Student: My starting design is a nanobody against VapI, a plasmid maintenance system antidote protein from Micrococcales.

Target: MPNRNGSTLLDRTVAGEVRAEIARHRDVSVSHIAEALDIRRATLSARLNGHVPFSPSLLSDVAQLLGTSASALTARAEALIANSDRASA

Starting nanobody: EVQLVESGGGLVQTGDSLRLSCAASGSAFYGWNMAWFRQAPGKQRELVARVAFIGGTDYADFAKVRFTISRDTAKQTVYLQMSSLRPEDTAVYYCAVIRRKGAYWGQGTQVTVSS

The two are predicted to dock like this:
Amino acid sequence: MPNRNGSTLLDRTVAGEVRAEIARHRDVSVSHIAEALDIRRATLSARLNGHVPFSPSLLSDVAQLLGTSASALTARAEALIANSDRASA
Amino acid sequence: EVQLVESGGGLVQTGDSLRLSCAASGSAFYGWNMAWFRQAPGKQRELVARVAFIGGTDYADFAKVRFTISRDTAKQTVYLQMSSLRPEDTAVYYCAVIRRKGAYWGQGTQVTVSS
Repeated sequence: MPNRNGSTLLDRTVAGEVRAEIARHRDVSVSHIAEALDIRRATLSARLNGHVPFSPSLLSDVAQLLGTSASALTARAEALIANSDRASA
Repeated sequence: EVQLVESGGGLVQTGDSLRLSCAASGSAFYGWNMAWFRQAPGKQRELVARVAFIGGTDYADFAKVRFTISRDTAKQTVYLQMSSLRPEDTAVYYCAVIRRKGAYWGQGTQVTVSS
């Protein structure tokens, strides 16, 4: 069934892809990223947990720190959602 | 507060090699980028090399053949390996930690290359 909160699902799926990317870097923690961006750890954690959407600028900053791009992470998230929709059909 | 401690500068001869080190102390080493800049007398401060938080390096044209930037995250240190030094490389070399809200600068280390 279509979900009028597709942005909410996308926000959570993007958060999941960011968490996965962080996990690929053993020496890097959420606290390390927050410090590099001069933001509170709690601010970053709220986005990573999917409670608050990443802004485009924050997503871009985090992605850059992780050696990737906001567009790449978003594309991965969109592909996951699209595959889930096809499987349902 | 981040403090940067530079070392490895000195007087060398044309053709020599030097390795500059920059160790971060105080708060975390986890800046957006770390970089080396240099400033010769009467010239503007110019980028030499930078290394991103994860991975990638970038060099000024004059440096890309003769200089190598590297990073040891465990030691919270960035290095600049300089080879085939020339008199025009004479400058104060500065380490920088670049964060979103600004940069932290070391005090600089003098490199002097005699002919």

How does it sit?

Tutor: Every structure and outcome here comes from computer prediction, with no lab measurement behind it. Numbering runs sequentially along each chain, without an antibody scheme. The binder's CDR1 rests Y30 on target H32, and W32 on target L37, D61 and L65. In CDR2, F53 and I54 cover a largely hydrophobic patch including target V28, A36, L65 and L66. CDR3 brings R99, R100 and K101 toward the target's acidic E35, D38 and D61.

Student: What does F53R/R99F/R100E do?

Tutor: Binder F53 lies against target V28, A36 and L65, while R99 and R100 form salt bridges with target D38 and D61. Computed binding goes down, and no reliable pose emerges. Putting charge in a hydrophobic patch and acid near D61 could both hurt, but the effects can't be separated.

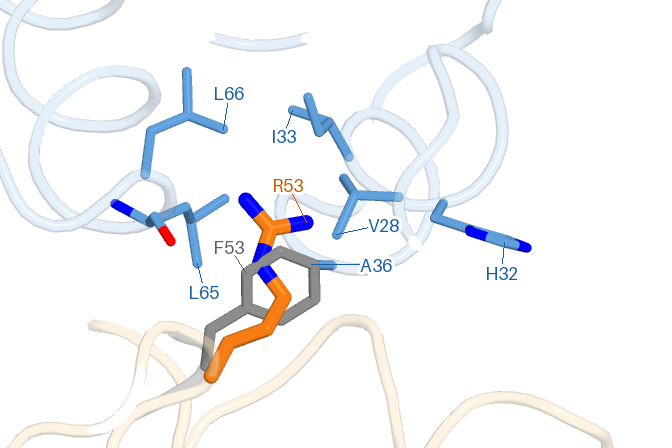
F53R laid onto the earlier pose near target V28, A36 and L65, with the old side chain gray, the new one orange and target residues blue. The close-ups each come from a single predicted structure, whose polar contacts are dashed; only those that persist from model to model count as bonds in the text.

Student: And S27R/F53L/I54L?

Tutor: Binder S27 grazes target E35, F53 occupies the hydrophobic patch, and I54 touches target H25, L65 and L66. This variant comes out behind in the prediction, with its placement uncertain. Leucine is hydrophobic too, so shape may matter, unless the arginine is responsible.

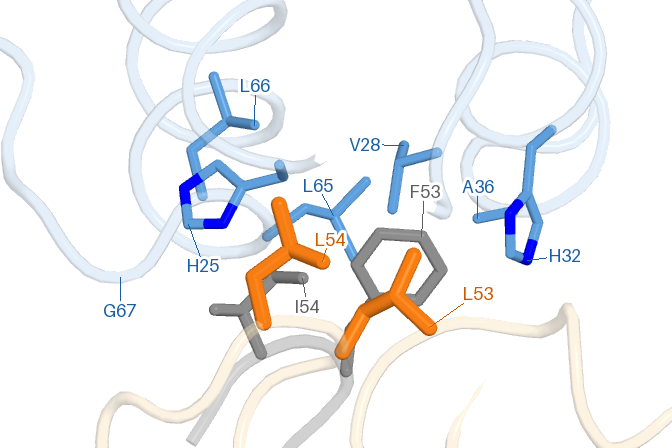
I54L and F53L near target H25, V28, L65 and L66.

Student: What about G31S alone?

Tutor: G31, in CDR1, only brushes target A36. Computed binding falls, leaving no trustworthy pose. The loop may need glycine's small size or backbone freedom.

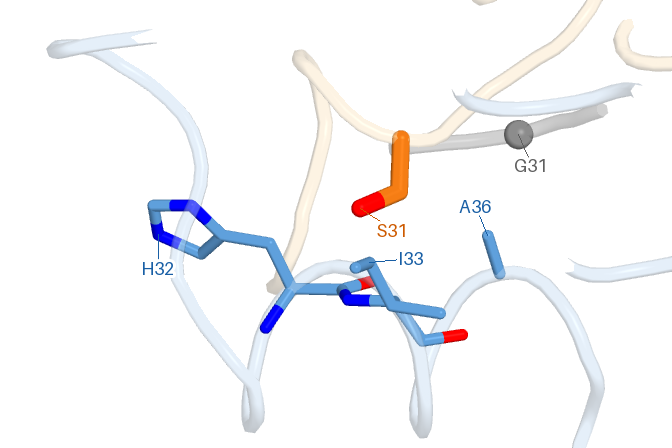
G31S laid onto the earlier pose near target H32, I33 and A36.

Student: How does G31A/F53L/R99K fare?

Tutor: It changes that glycine, the ring over target V28, A36 and L65, and the arginine paired with target D38. The prediction puts it behind, without a settled pose. Each substitution looks conservative, yet similar chemistry evidently doesn't guarantee a similar fit.

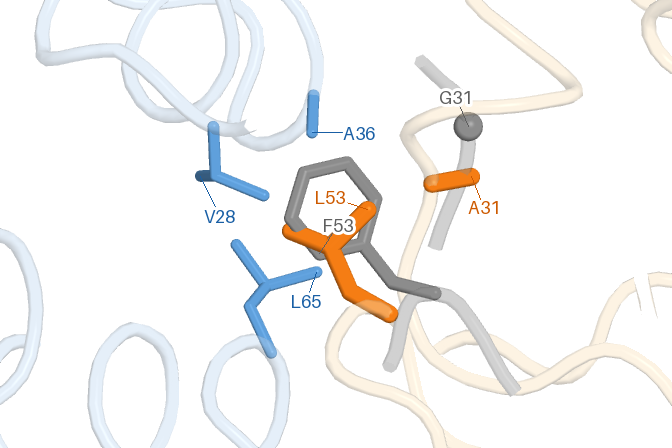
F53L and G31A near target V28, A36 and L65.

Student: What happens with K101N?

Tutor: K101, in CDR3, rests against target D38 without a salt bridge. Computed binding goes up, and this becomes the parent sequence. N101 hydrogen-bonds to D38, so a short amide probably suits that carboxylate better than a long, mobile lysine.

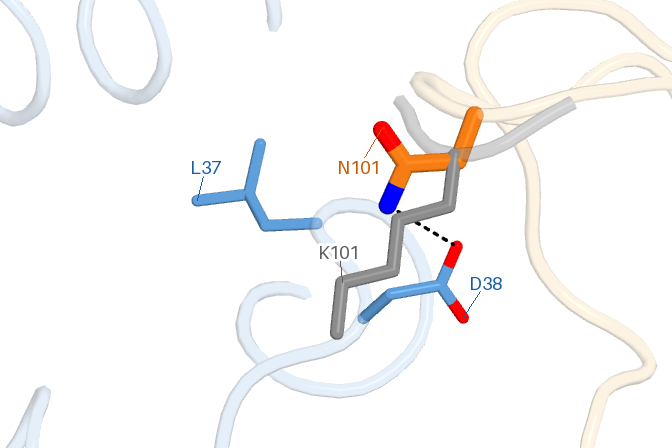
K101N beside target L37 and D38.

Student: And next door, G102S?

Tutor: Binder G102 has no lasting target contact. The prediction is essentially level, so the parent sequence stays. S102 does hydrogen-bond to target D38 through both backbone and side chain, and binder R100 gains a backbone bond with target A36. Extra contacts need not raise predicted binding.

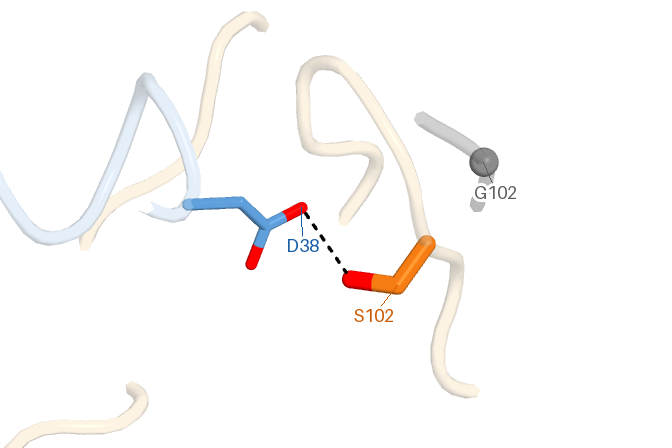
G102S beside target D38.

Student: What of S27R/F29H/R100N?

Tutor: Binder S27 and F29 skim target E35, and R100 pairs with target D61. Computed binding drops sharply, and the model can't place the nanobody with confidence. Either the CDR1 changes or the replacement of R100 could be responsible.

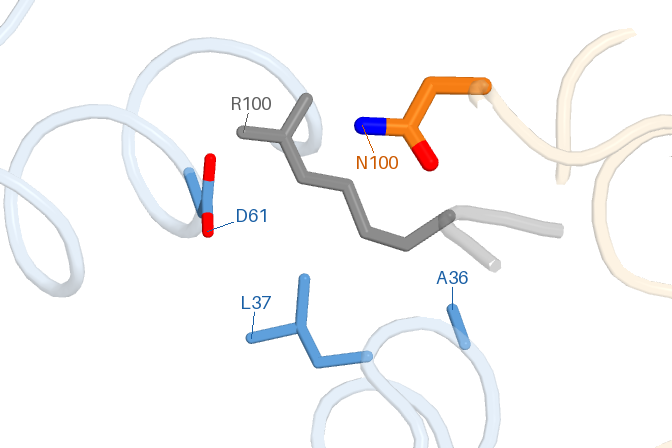
R100N laid onto the earlier pose near target A36, L37 and D61.

Student: How about F53L/R99G/N101L?

Tutor: In this parent sequence, F53 also reaches target H32 and I33. R99 bonds to the target's E35 backbone and D38, and N101 to D38. The variant comes out far behind in the prediction, with no dependable pose. Neither glycine nor leucine can supply those side-chain bonds, and the smaller residue at 53 may add to the loss.

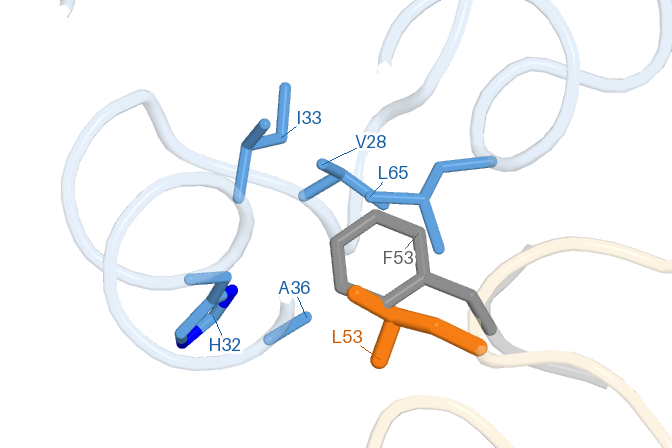
F53L near target V28, H32, I33, A36 and L65.

Student: What does M34I/R100T/G102S give?

Tutor: Binder M34 and G102 make no stable target contact, while R100 has its salt bridge to target D61. Computed binding rises greatly, giving a new parent sequence. T100 packs against target L37 and bonds backbone to backbone with target A36. The backbones of N101 and S102, plus the serine hydroxyl, bond to target D38.

Both arginine salt bridges are gone, though R99 still lies against the target, so a close backbone fit may matter more than charge pairing. G102S alone made no difference, which points to R100T, the noncontacting M34I, or the combination.

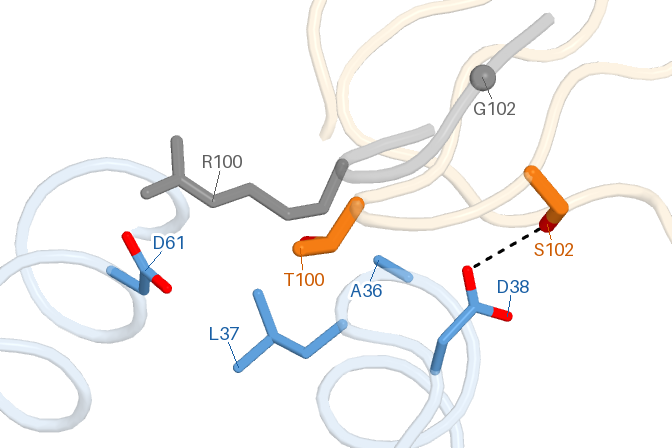
R100T and G102S near target A36, L37, D38 and D61.

Student: And Y30F/G31R/I54N?

Tutor: Binder Y30 lies on target H32, G31 lightly touches target A36 and L65, and I54 meets target H25 and L66. Computed binding goes down steeply, and the pose changes. R31 contacts target L65 and bonds to its backbone, but F30 and N54 have no lasting contact. The bulky arginine may force the shift, though it isn't tested alone.

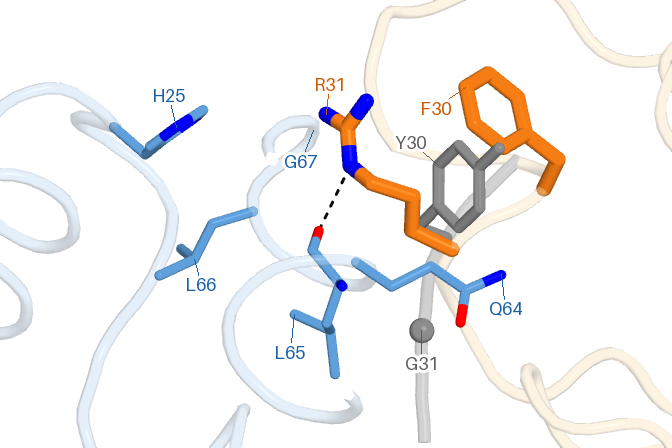
G31R and Y30F near target Q64, L65 and L66, with the old binder laid onto the new pose.

Student: What about A103S?

Tutor: A103, in CDR3, has no regular contact with the target. The variant lands far behind in the prediction and lacks a reliable pose. The contacts don't explain why.

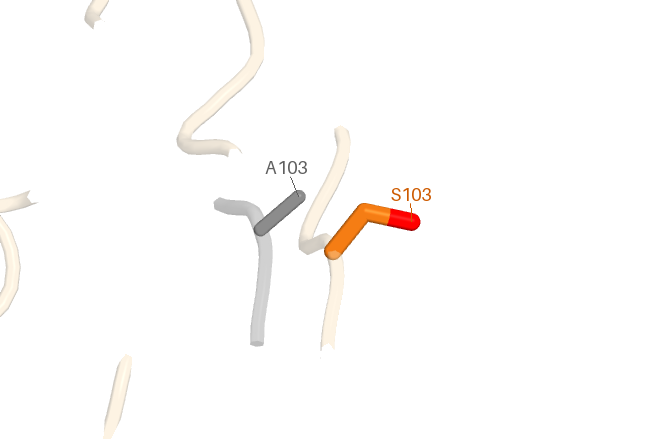
A103S, with no target residue close enough to draw.

Student: And Y30N?

Tutor: It replaces the binder ring resting on target H32. Computed binding falls heavily, with no clear pose. Asparagine probably offers too little surface to cover the histidine.

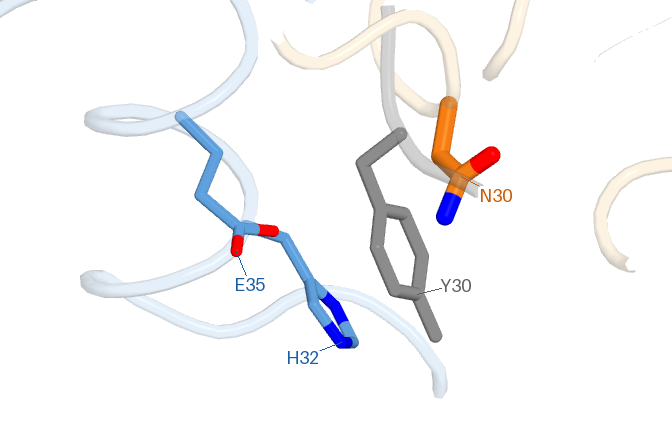
Y30N near target H32 and E35.

Student: How does N33Q/I98R/A103S do?

Tutor: Binder N33, in CDR1, and I98 and A103, in CDR3, all lack steady target contacts. Computed binding is about unchanged, so the parent sequence stays. The new residues make none either. A103S is tolerated in this company, suggesting that its effect depends on its neighbors.

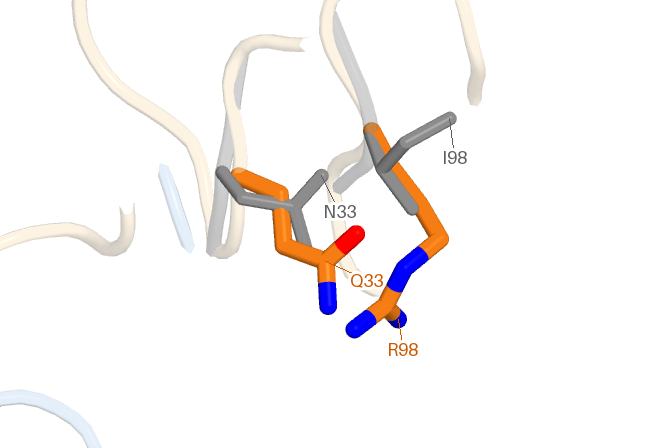
N33Q and I98R, with no target residue close enough to draw.

Student: And A52N/I98R/A103S?

Tutor: Binder A52 sits just before F53 and, like I98 and A103, has no sustained target contact. This variant comes out ahead in the prediction and becomes the parent sequence. The new residues stay off the target, but binder S27 now packs against target E35. The loops may be subtly repositioned. Compared with the previous variant, either adding N52 or keeping N33 could make the difference.

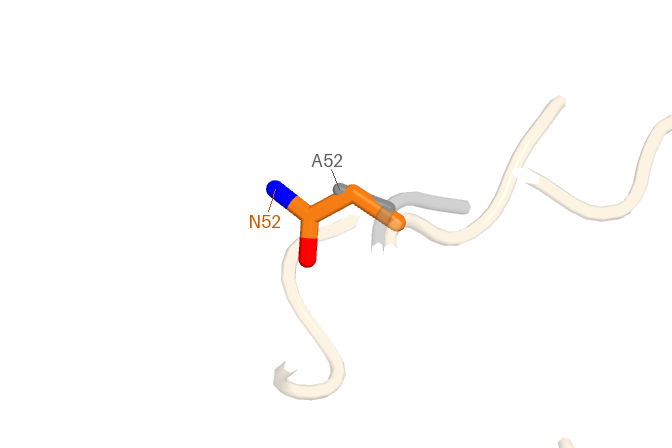
A52N, with no target residue close enough to draw.

Student: What does S27G/Y30H/N101S do?

Tutor: Binder S27, Y30 and N101 touch target E35, H32 and D38, respectively. Computed binding goes far down, and the placement is uncertain. All three side chains shrink, plausibly loosening CDR1 and CDR3 together.

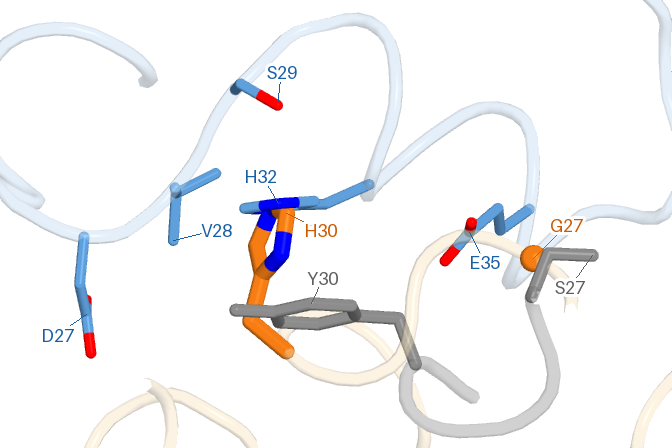
Y30H and S27G laid onto the earlier pose near target D27, H32 and E35.

Student: What about Y30D?

Tutor: Again the binder tyrosine on target H32 is replaced. The prediction puts this far behind, with no convincing pose. Aspartate lacks the ring, and might also be repelled by target D27 and E35.

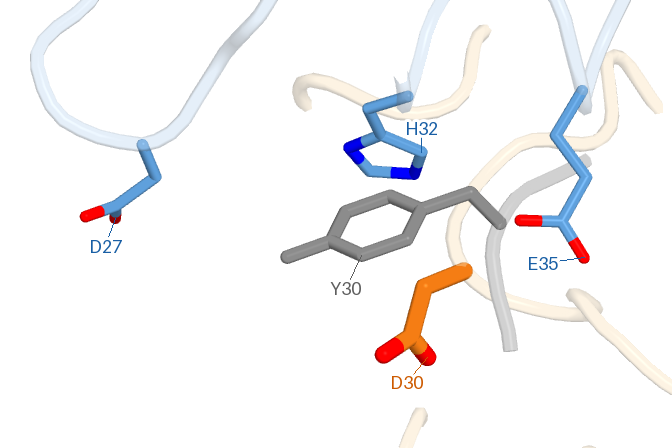
Y30D near target D27, H32 and E35.

Student: And Y30F/W32Y/F53L?

Tutor: Besides binder Y30 on target H32, this changes W32, which spans target L37, D61, Q64 and L65, and F53 in the hydrophobic patch. Computed binding declines sharply. F30 keeps its contact, but Y32 loses L37 and D61, and L53 retains only V28 and L65. Binder S27 leaves target E35, while R99 regains its salt bridge with target D38. The smaller side chains at 32 and 53 probably underfill the surface.

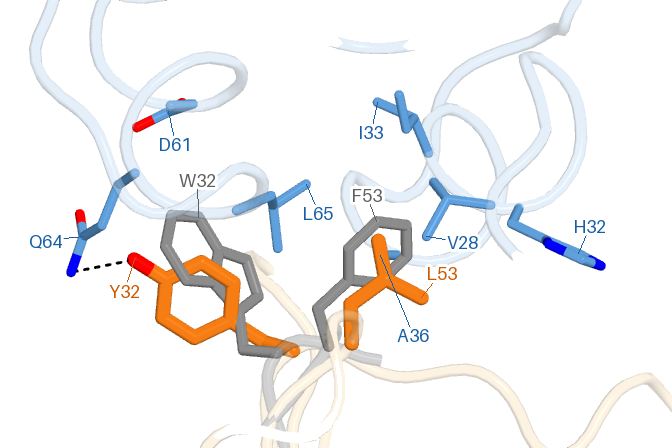
F53L and W32Y near target V28, A36, D61, Q64 and L65.

Student: How does Y30R fare?

Tutor: Arginine replaces the binder ring on target H32, with acidic target residues nearby. It comes out far behind in the prediction, without a dependable pose. Neutral, negative and positive replacements all do poorly here, which suggests that tyrosine's shape matters more than charge.

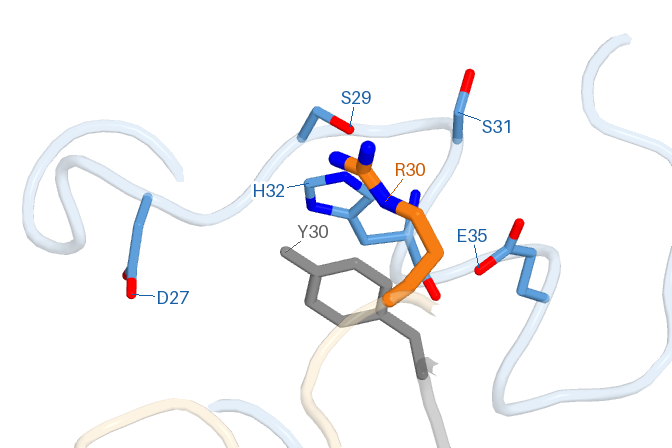
Y30R laid onto the earlier pose near target D27, H32 and E35.

Student: Which design is best overall?

Tutor: The one carrying M34I/A52N/I98R/R100T/K101N/G102S/A103S. Its computed binding is far above the start's, and its interface is confidently predicted.

Final nanobody: EVQLVESGGGLVQTGDSLRLSCAASGSAFYGWNIAWFRQAPGKQRELVARVNFIGGTDYADFAKVRFTISRDTAKQTVYLQMSSLRPEDTAVYYCAVRRTNSSYWGQGTQVTVSS

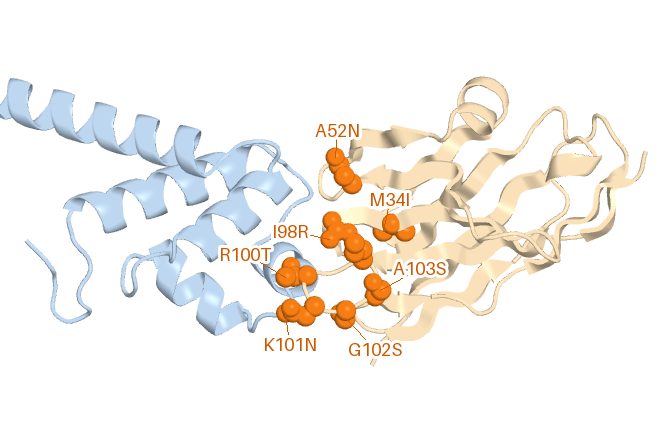
The final complex, with the target pale blue, the binder pale orange and side chains that differ from the start as orange spheres.

Student: So what does this target want from a binder?

Tutor: The predictions favor large aromatics on its helical surface: binder Y30 on target H32, W32 across target L37, D61, Q64 and L65, and F53 over target V28, H32, I33, A36 and L65. Hydrophobic I54 extends the cover to target H25 and L66. The evidence is most direct for Y30, since the others change only in combinations.

In CDR3, they favor R99 along target E35, A36 and D38, followed by short polar residues: T100 bonding to the target's A36 backbone, and N101 and S102 to D38. At the edge, binder S27 rests on target E35.

They argue against shrinking or charging the aromatic positions, adding a side chain at binder G31, and valuing salt bridges above a close fit. Even positions away from the target, such as binder 103, need judging together with their neighbors.